# Mutating an antibody Fv against a PepSY domain-containing protein

The target was a PepSY domain-containing protein from Pseudoalteromonas.

Target sequence: MRLSVCFLLFTCLTCTQVLGQTPKGEPISKKQAVELALAECQGRTLKITEQSDDYIVRILRDDGRVVDIRVDKKNGTVKKD

Starting Fv, numbered sequentially along each chain: VH: QVQLVQSGAEVKKPGASVKVSCKASGYTSTNNVFSWVRQAPGQGLEWMGVIYTGDEPDYAQKLQGRVTMTTDTSTSTAYMELRSLRSDDTAVYYCARIGSSDEGVWGQGTTVTVSS VL: DIQMTQSPSSLSASVGDRVTITCRASEDIIDFLSWYQQKPGKAPKLLIYAADKLATGVPSRFSGSGSGTDFTLTISSLQPEDFATYYCQQELDGDTFGQGTKLEIK

In silico complex, binder last:
Amino acid sequence: MRLSVCFLLFTCLTCTQVLGQTPKGEPISKKQAVELALAECQGRTLKITEQSDDYIVRILRDDGRVVDIRVDKKNGTVKKD
Amino acid sequence: QVQLVQSGAEVKKPGASVKVSCKASGYTSTNNVFSWVRQAPGQGLEWMGVIYTGDEPDYAQKLQGRVTMTTDTSTSTAYMELRSLRSDDTAVYYCARIGSSDEGVWGQGTTVTVSS
Amino acid sequence: DIQMTQSPSSLSASVGDRVTITCRASEDIIDFLSWYQQKPGKAPKLLIYAADKLATGVPSRFSGSGSGTDFTLTISSLQPEDFATYYCQQELDGDTFGQGTKLEIK
């Protein structure tokens, strides 16, 4: 999947729902947010911060860069930073 | 392999400041995320904070306002400065480099003694 | 703040014994848990990360398990070099360490 730093890719079209995970009607848990963020950006999680509408998952990538991935609490939408 | 070599032991008086350095060396690495941990005599490990390359550090709440962590990427060196020292700041200060996978490298420790 | 409680605080065992040390988090930390070994006068050494993953160069007699709030470090057959103090660390928020478990030779 990845690479994504990326973006593209298409193939994840069959897995665009990367994990098919956003259950309708349930808020996203911290665990789900971490899973969604790691699917977007491979690496090691460093920190998760809960904000009013989002979780921010901080990830250390293998190339040494640190990125923050936003995950919407209500629907699991991942926003690239 | 990456090694972390810390500056030498320091003896300070209350009210002074100390700045401990931590130089990374070894195989090439682009990872510059460093954590600082201290250990008072006979006590457990206490996290002090983490510094990310190009981003603001996160400090332990207990130390907010007294600690500054910086890095110098040109020398692969992390620094931790603790100000307004008190006797209960006497400890061994460790730096640790956080790896992207199973890496966990710690410096040898720097003893800081705060006494009048 | 997330508190980490280790059990037992100290333990006596013989070479060849199977040893377990537990760590409990005050709230769900998923698998954001590492185990460290520390010998007197030395820096801590990473043993286990992500609750159950063995760090590079660590002997396979060490293993970790658990998720959520309850975690276990196991040494399947204790060796003379394993007498040390062991710490768990949560890495979800604020990086808190447990108080340590001292493993002594019987």

All structures and binding effects here were predicted by computer, not measured.

## Light-chain I30->W

Taken alone, light-chain I30->W was predicted to bind about as tightly as the starting design. Isoleucine had rested against K30 and K31 on a target helix. Tryptophan kept K31, left K30, and reached target V34 and E35, hydrogen bonding to the latter. Light-chain F32 meanwhile lost V34, so gains and losses may have cancelled. The starting sequence remained the working design.

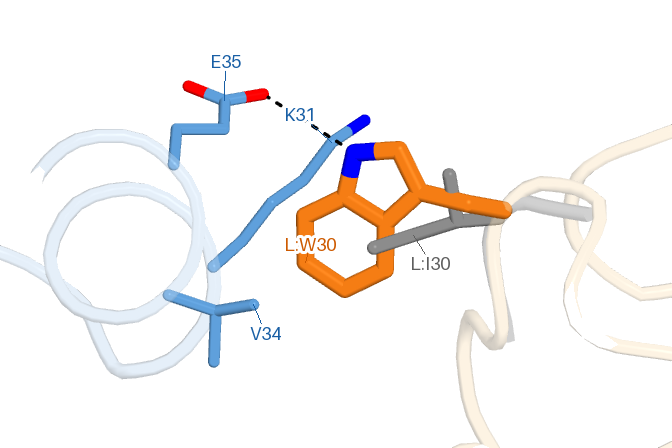
Light-chain I30->W near target K31, V34 and E35, with the old side chain gray, the new one orange and target residues blue. Each close-up shows one of several predicted models, with close polar atoms joined by dashes; the text goes by what most predictions agree on, which may be fewer bonds.

## Heavy-chain S100->F / light-chain F32->W

Placed in the working design, heavy-chain S100->F / light-chain F32->W left predicted binding about where it was. Phenylalanine gave up the serine's hydrogen bond to target D62 and only grazed R44 and L46. Tryptophan retained target V34 and T45 and added K47. One change may have offset the other, and neither was kept.

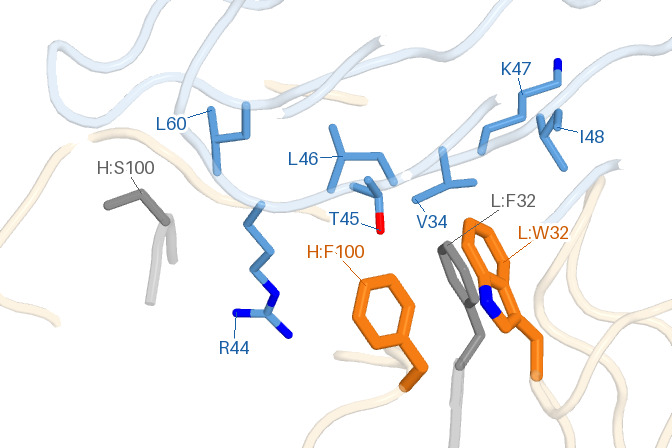
Heavy-chain S100->F / light-chain F32->W with target V34, R44, T45, L46 and K47.

## Heavy-chain D55->E / light-chain I30->Y

For heavy-chain D55->E / light-chain I30->Y, modelled binding was essentially unchanged. Glutamate preserved the salt bridge to target R58 and no longer sat close to the negative charge of target D68. Tyrosine traded target K30 for E35 while holding K31. Despite the apparently eased repulsion, the pair brought no net benefit and was dropped.

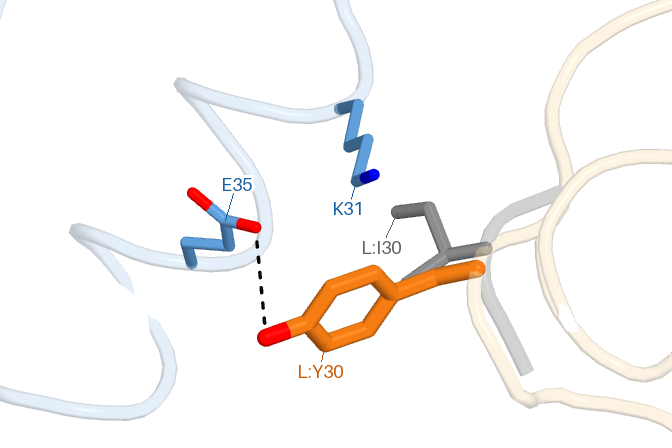
Light-chain I30->Y beside target K31 and E35.

## Heavy-chain D58->R

On its own, heavy-chain D58->R was predicted to bind less tightly than the working design. Aspartate had formed a salt bridge with target K47. The variant could not be placed reliably on the target, so its contacts were unknown, but the charge reversal plausibly turned attraction into repulsion. Aspartate stayed.

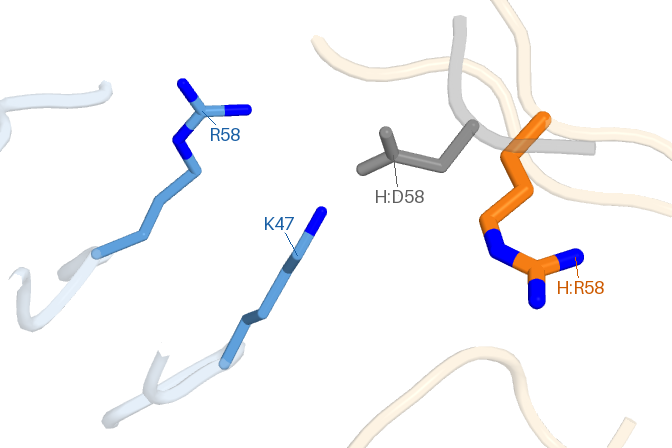
Heavy-chain D58->R with target K47 and R58.

## Heavy-chain N31->Q

Introducing heavy-chain N31->Q made little difference to computed binding. Asparagine had leaned on target L60, whereas the longer glutamine lay against G64 and R65. This looked like an even exchange, and it was not adopted.

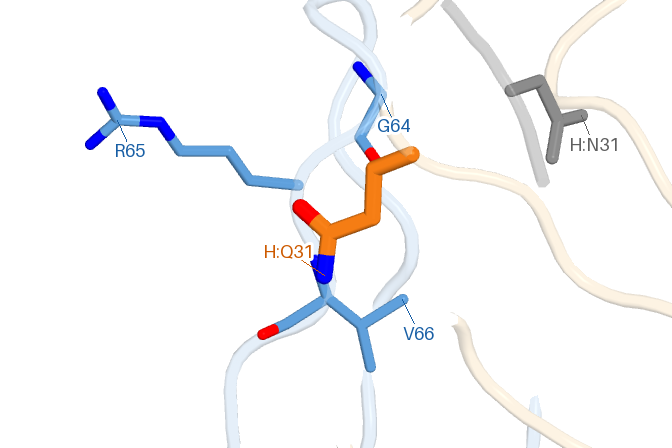
Heavy-chain N31->Q near target G64, R65 and V66.

## Light-chain I30->Y

For light-chain I30->Y, binding was expected to remain about the same. Tyrosine left target K30, lay along K31, V34 and E35, and hydrogen bonded to the K31 backbone. As with tryptophan, covering more of the helix earned nothing, and isoleucine stayed. The result also suggested that heavy-chain D55->E had been roughly neutral in the earlier pair.

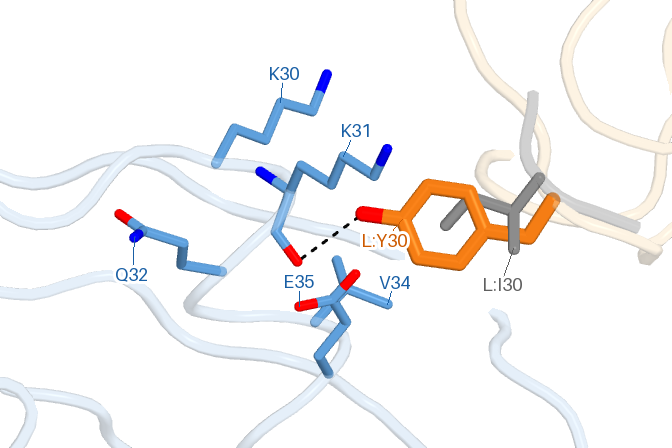
Light-chain I30->Y with target K30, K31, Q32, V34 and E35.

## Heavy-chain F34->Y

By itself, heavy-chain F34->Y was predicted to bind about as well as the working design. Neither ring made a lasting contact with the target, so the added hydroxyl had no evident partner there. The mutation was set aside.

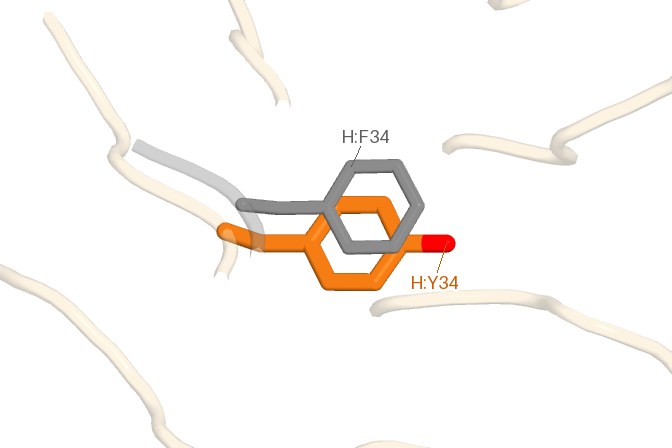
Heavy-chain F34->Y, with no target residue near enough to draw.

## Heavy-chain D102->G

Heavy-chain D102->G shifted predicted binding favorably and entered the working design. This CDR-H3 aspartate had made no stable target contact, and glycine only brushed target R44. Elsewhere, heavy-chain N31 gained target G64 and R65, while heavy-chain T30 lost its hydrogen bond to the target D63 backbone. The local contacts did not explain the gain, although glycine's backbone freedom may have let the loop settle better.

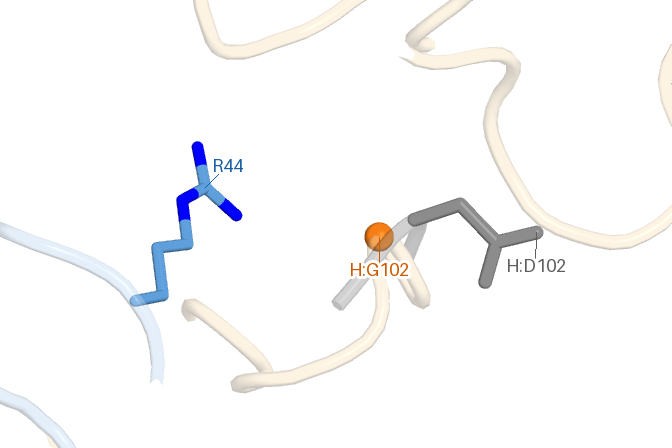
Heavy-chain D102->G near target R44.

## Heavy-chain T53->P / E56->D / G99->S

With heavy-chain T53->P / E56->D / G99->S, modelled binding improved, and all three were carried forward. Proline met target V66, where threonine had made no persistent contact. Position 56 stayed off the interface, and serine preserved glycine's backbone hydrogen bond to target R44. Heavy-chain N31 lost its contacts with G64 and R65. The new nonpolar packing was a plausible contributor, but no mutation was tested separately.

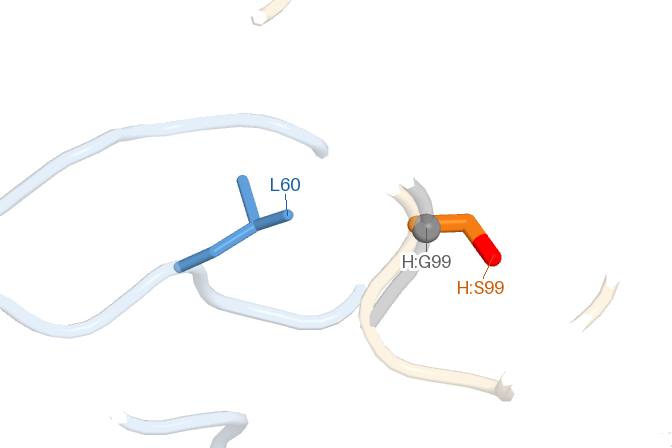
Heavy-chain G99->S near target L60.

## Heavy-chain V33->N / heavy-chain D58->K / light-chain Y49->W

Together, heavy-chain V33->N / heavy-chain D58->K / light-chain Y49->W gave a variant predicted to bind far less tightly, and it was discarded. Valine had skimmed target L46, L60 and V66, aspartate had paired with K47, and the framework tyrosine had rested on R44. No dependable arrangement emerged for the new complex. A positive charge facing K47 was again suspect, but a polar amide beside a hydrophobic patch, or the bulkier ring, could also have hurt.

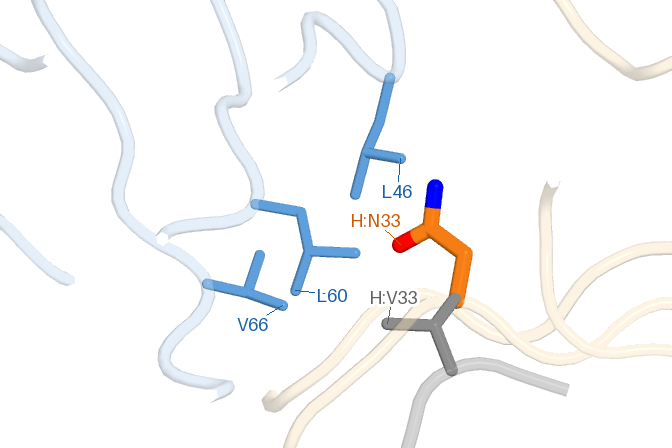
Heavy-chain V33->N overlaid on the earlier design's pose, with target L46, L60 and V66.

## Heavy-chain Y52->D / light-chain E91->D

Heavy-chain Y52->D / light-chain E91->D caused a large unfavorable shift in predicted binding and was rejected. Tyrosine had packed against target L46 and R58; its replacement formed a salt bridge with R58 instead. The shortened light-chain acid still paired with target R44. However, the Fv moved, and heavy-chain D55 took over target K47 from heavy-chain D58. Lost aromatic packing, the acid's shorter reach, or both may have outweighed the new charge pairs.

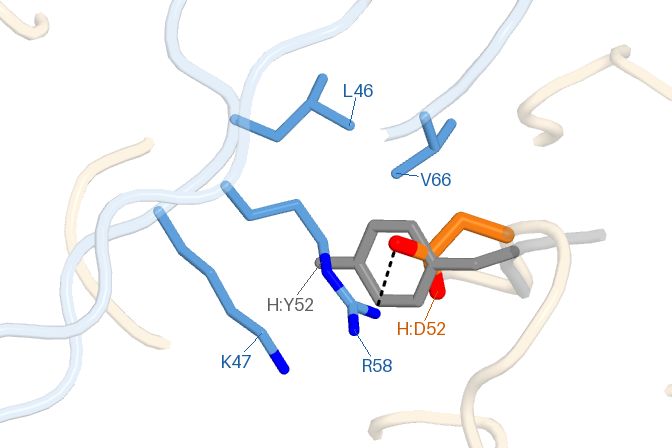
Heavy-chain Y52->D among target L46, K47, R58 and V66.

## Light-chain I30->N

For light-chain I30->N, computed binding deteriorated, so isoleucine remained. Asparagine kept target K31, lost K30 and hydrogen bonded to E35, while light-chain F32 lost target K47. Tryptophan and tyrosine had given up K30 without penalty, so the likelier problem was too little nonpolar surface against the helix.

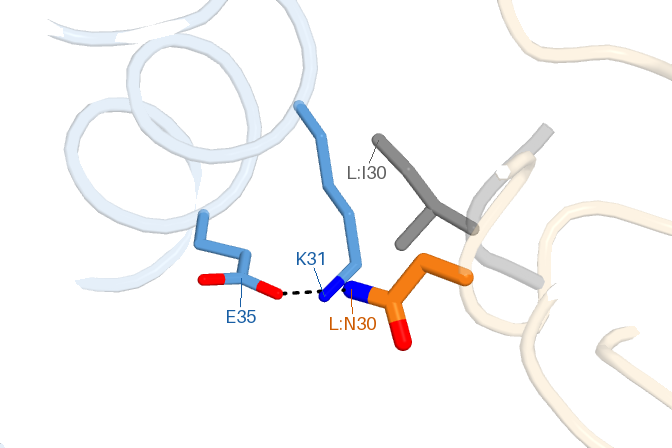
Light-chain I30->N beside target K31 and E35.

## Heavy-chain D55->K / light-chain I30->V

The heavy-chain D55->K / light-chain I30->V variant was predicted to bind more tightly and became the working design. Lysine replaced the salt bridge to target R58 with one to D68, and its long side chain lay against R58 and V66. Valine held target K30 and K31 as isoleucine had. Heavy-chain V33 and Y52 also gained packing against target L60 and V66, respectively. The contacts changed mainly around the lysine, but the two contributions could not be separated.

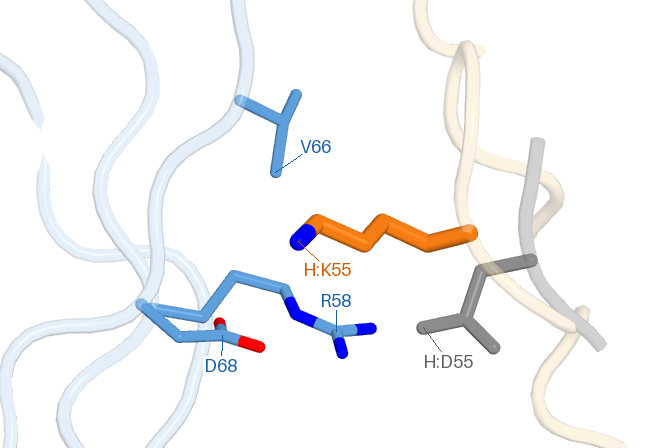
Heavy-chain D55->K with target R58, V66 and D68.

## Heavy-chain S99->N

Placed in the working design, heavy-chain S99->N left expected binding roughly level and was not retained. The hydrogen bond to target R44 survived, as suited a bond made through the backbone. Neighboring heavy-chain S100 lost contact with target L60 at no evident cost.

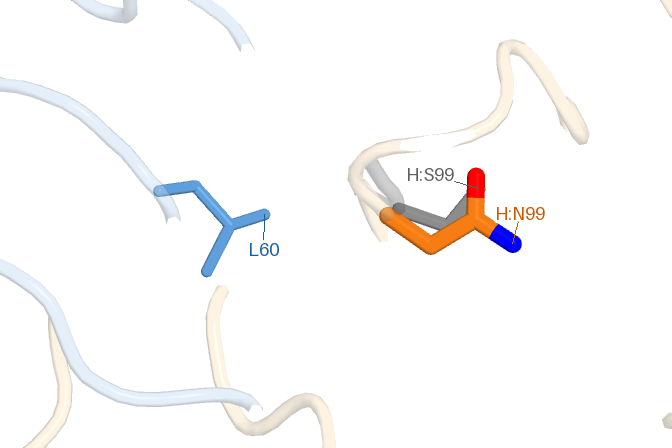
Heavy-chain S99->N near target L60.

## Light-chain F32->L

For light-chain F32->L, predicted binding improved, and the mutation was kept. Phenylalanine had touched target V34, T45 and K47, whereas leucine settled against T45 and I48. Target K30 also gained a salt bridge with light-chain E27 and a hydrogen bond with the backbone of light-chain D28. The smaller side chain may have let CDR-L1 sit more snugly.

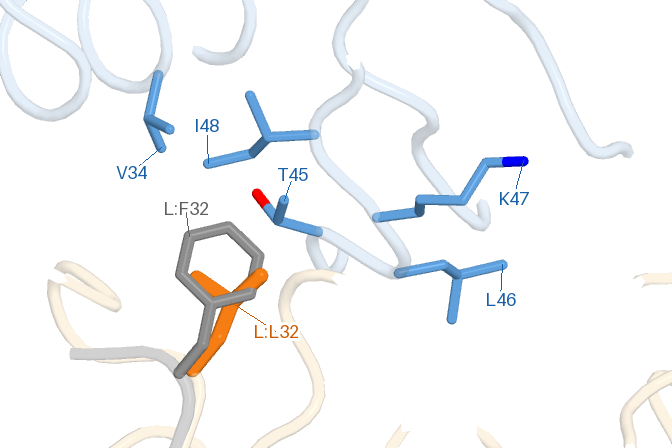
Light-chain F32->L with target V34, T45, L46, K47 and I48.

## Light-chain L92->I

Taken alone, light-chain L92->I was predicted to bind about as tightly as the working design. Both isomers packed against target I48 and made the same backbone-to-backbone hydrogen bond with it, so branching seemed to matter little. Leucine stayed.

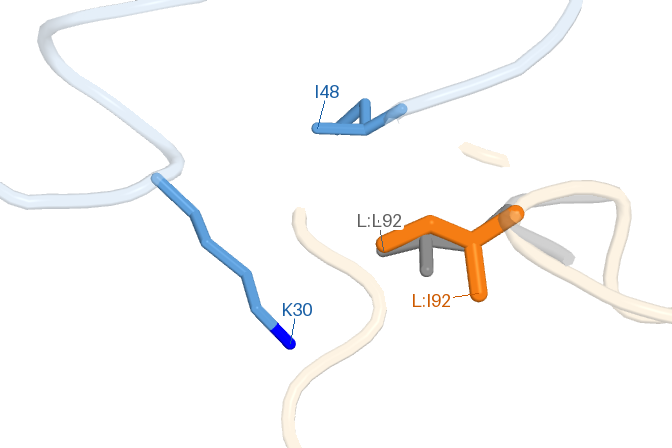
Light-chain L92->I near target K30 and I48.

## The final design

The best design combined heavy-chain T53->P / D55->K / E56->D / G99->S / D102->G with light-chain I30->V / F32->L. It was predicted to bind far better than the starting Fv, and its interface was modelled with confidence.

Final sequence: VH: QVQLVQSGAEVKKPGASVKVSCKASGYTSTNNVFSWVRQAPGQGLEWMGVIYPGKDPDYAQKLQGRVTMTTDTSTSTAYMELRSLRSDDTAVYYCARISSSGEGVWGQGTTVTVSS VL: DIQMTQSPSSLSASVGDRVTITCRASEDIVDLLSWYQQKPGKAPKLLIYAADKLATGVPSRFSGSGSGTDFTLTISSLQPEDFATYYCQQELDGDTFGQGTKLEIK

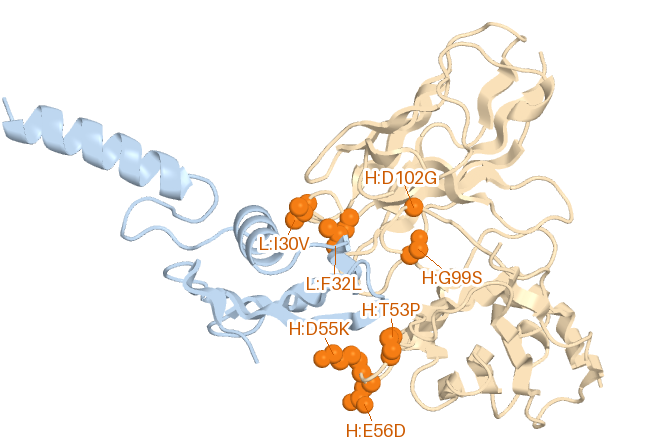
The final complex, with the target pale blue, the binder pale orange and the mutated side chains as orange spheres.

## What the predictions favored

On the heavy chain, the predictions favored nonpolar or aromatic side chains over target L46, L60 and V66, supplied by V33, Y52 and P53. Complementary charges surrounded this patch: heavy-chain D58 faced target K47, heavy-chain K55 reached target D68, and light-chain E91 paired with target R44. Glycine was preferred to aspartate at heavy-chain position 102.

On the light chain, modest aliphatic residues served well: V30 against the target helix, L32 against target T45 and I48, and leucine or isoleucine at position 92. Larger rings at positions 30 and 32 brought no evident benefit.

The predictions argued against a positive charge at heavy-chain position 58 and a small polar residue at light-chain position 30. Heavy-chain V33->N and Y52->D and light-chain Y49->W and E91->D also looked best avoided, though each fared poorly only in a combination and was never tried alone.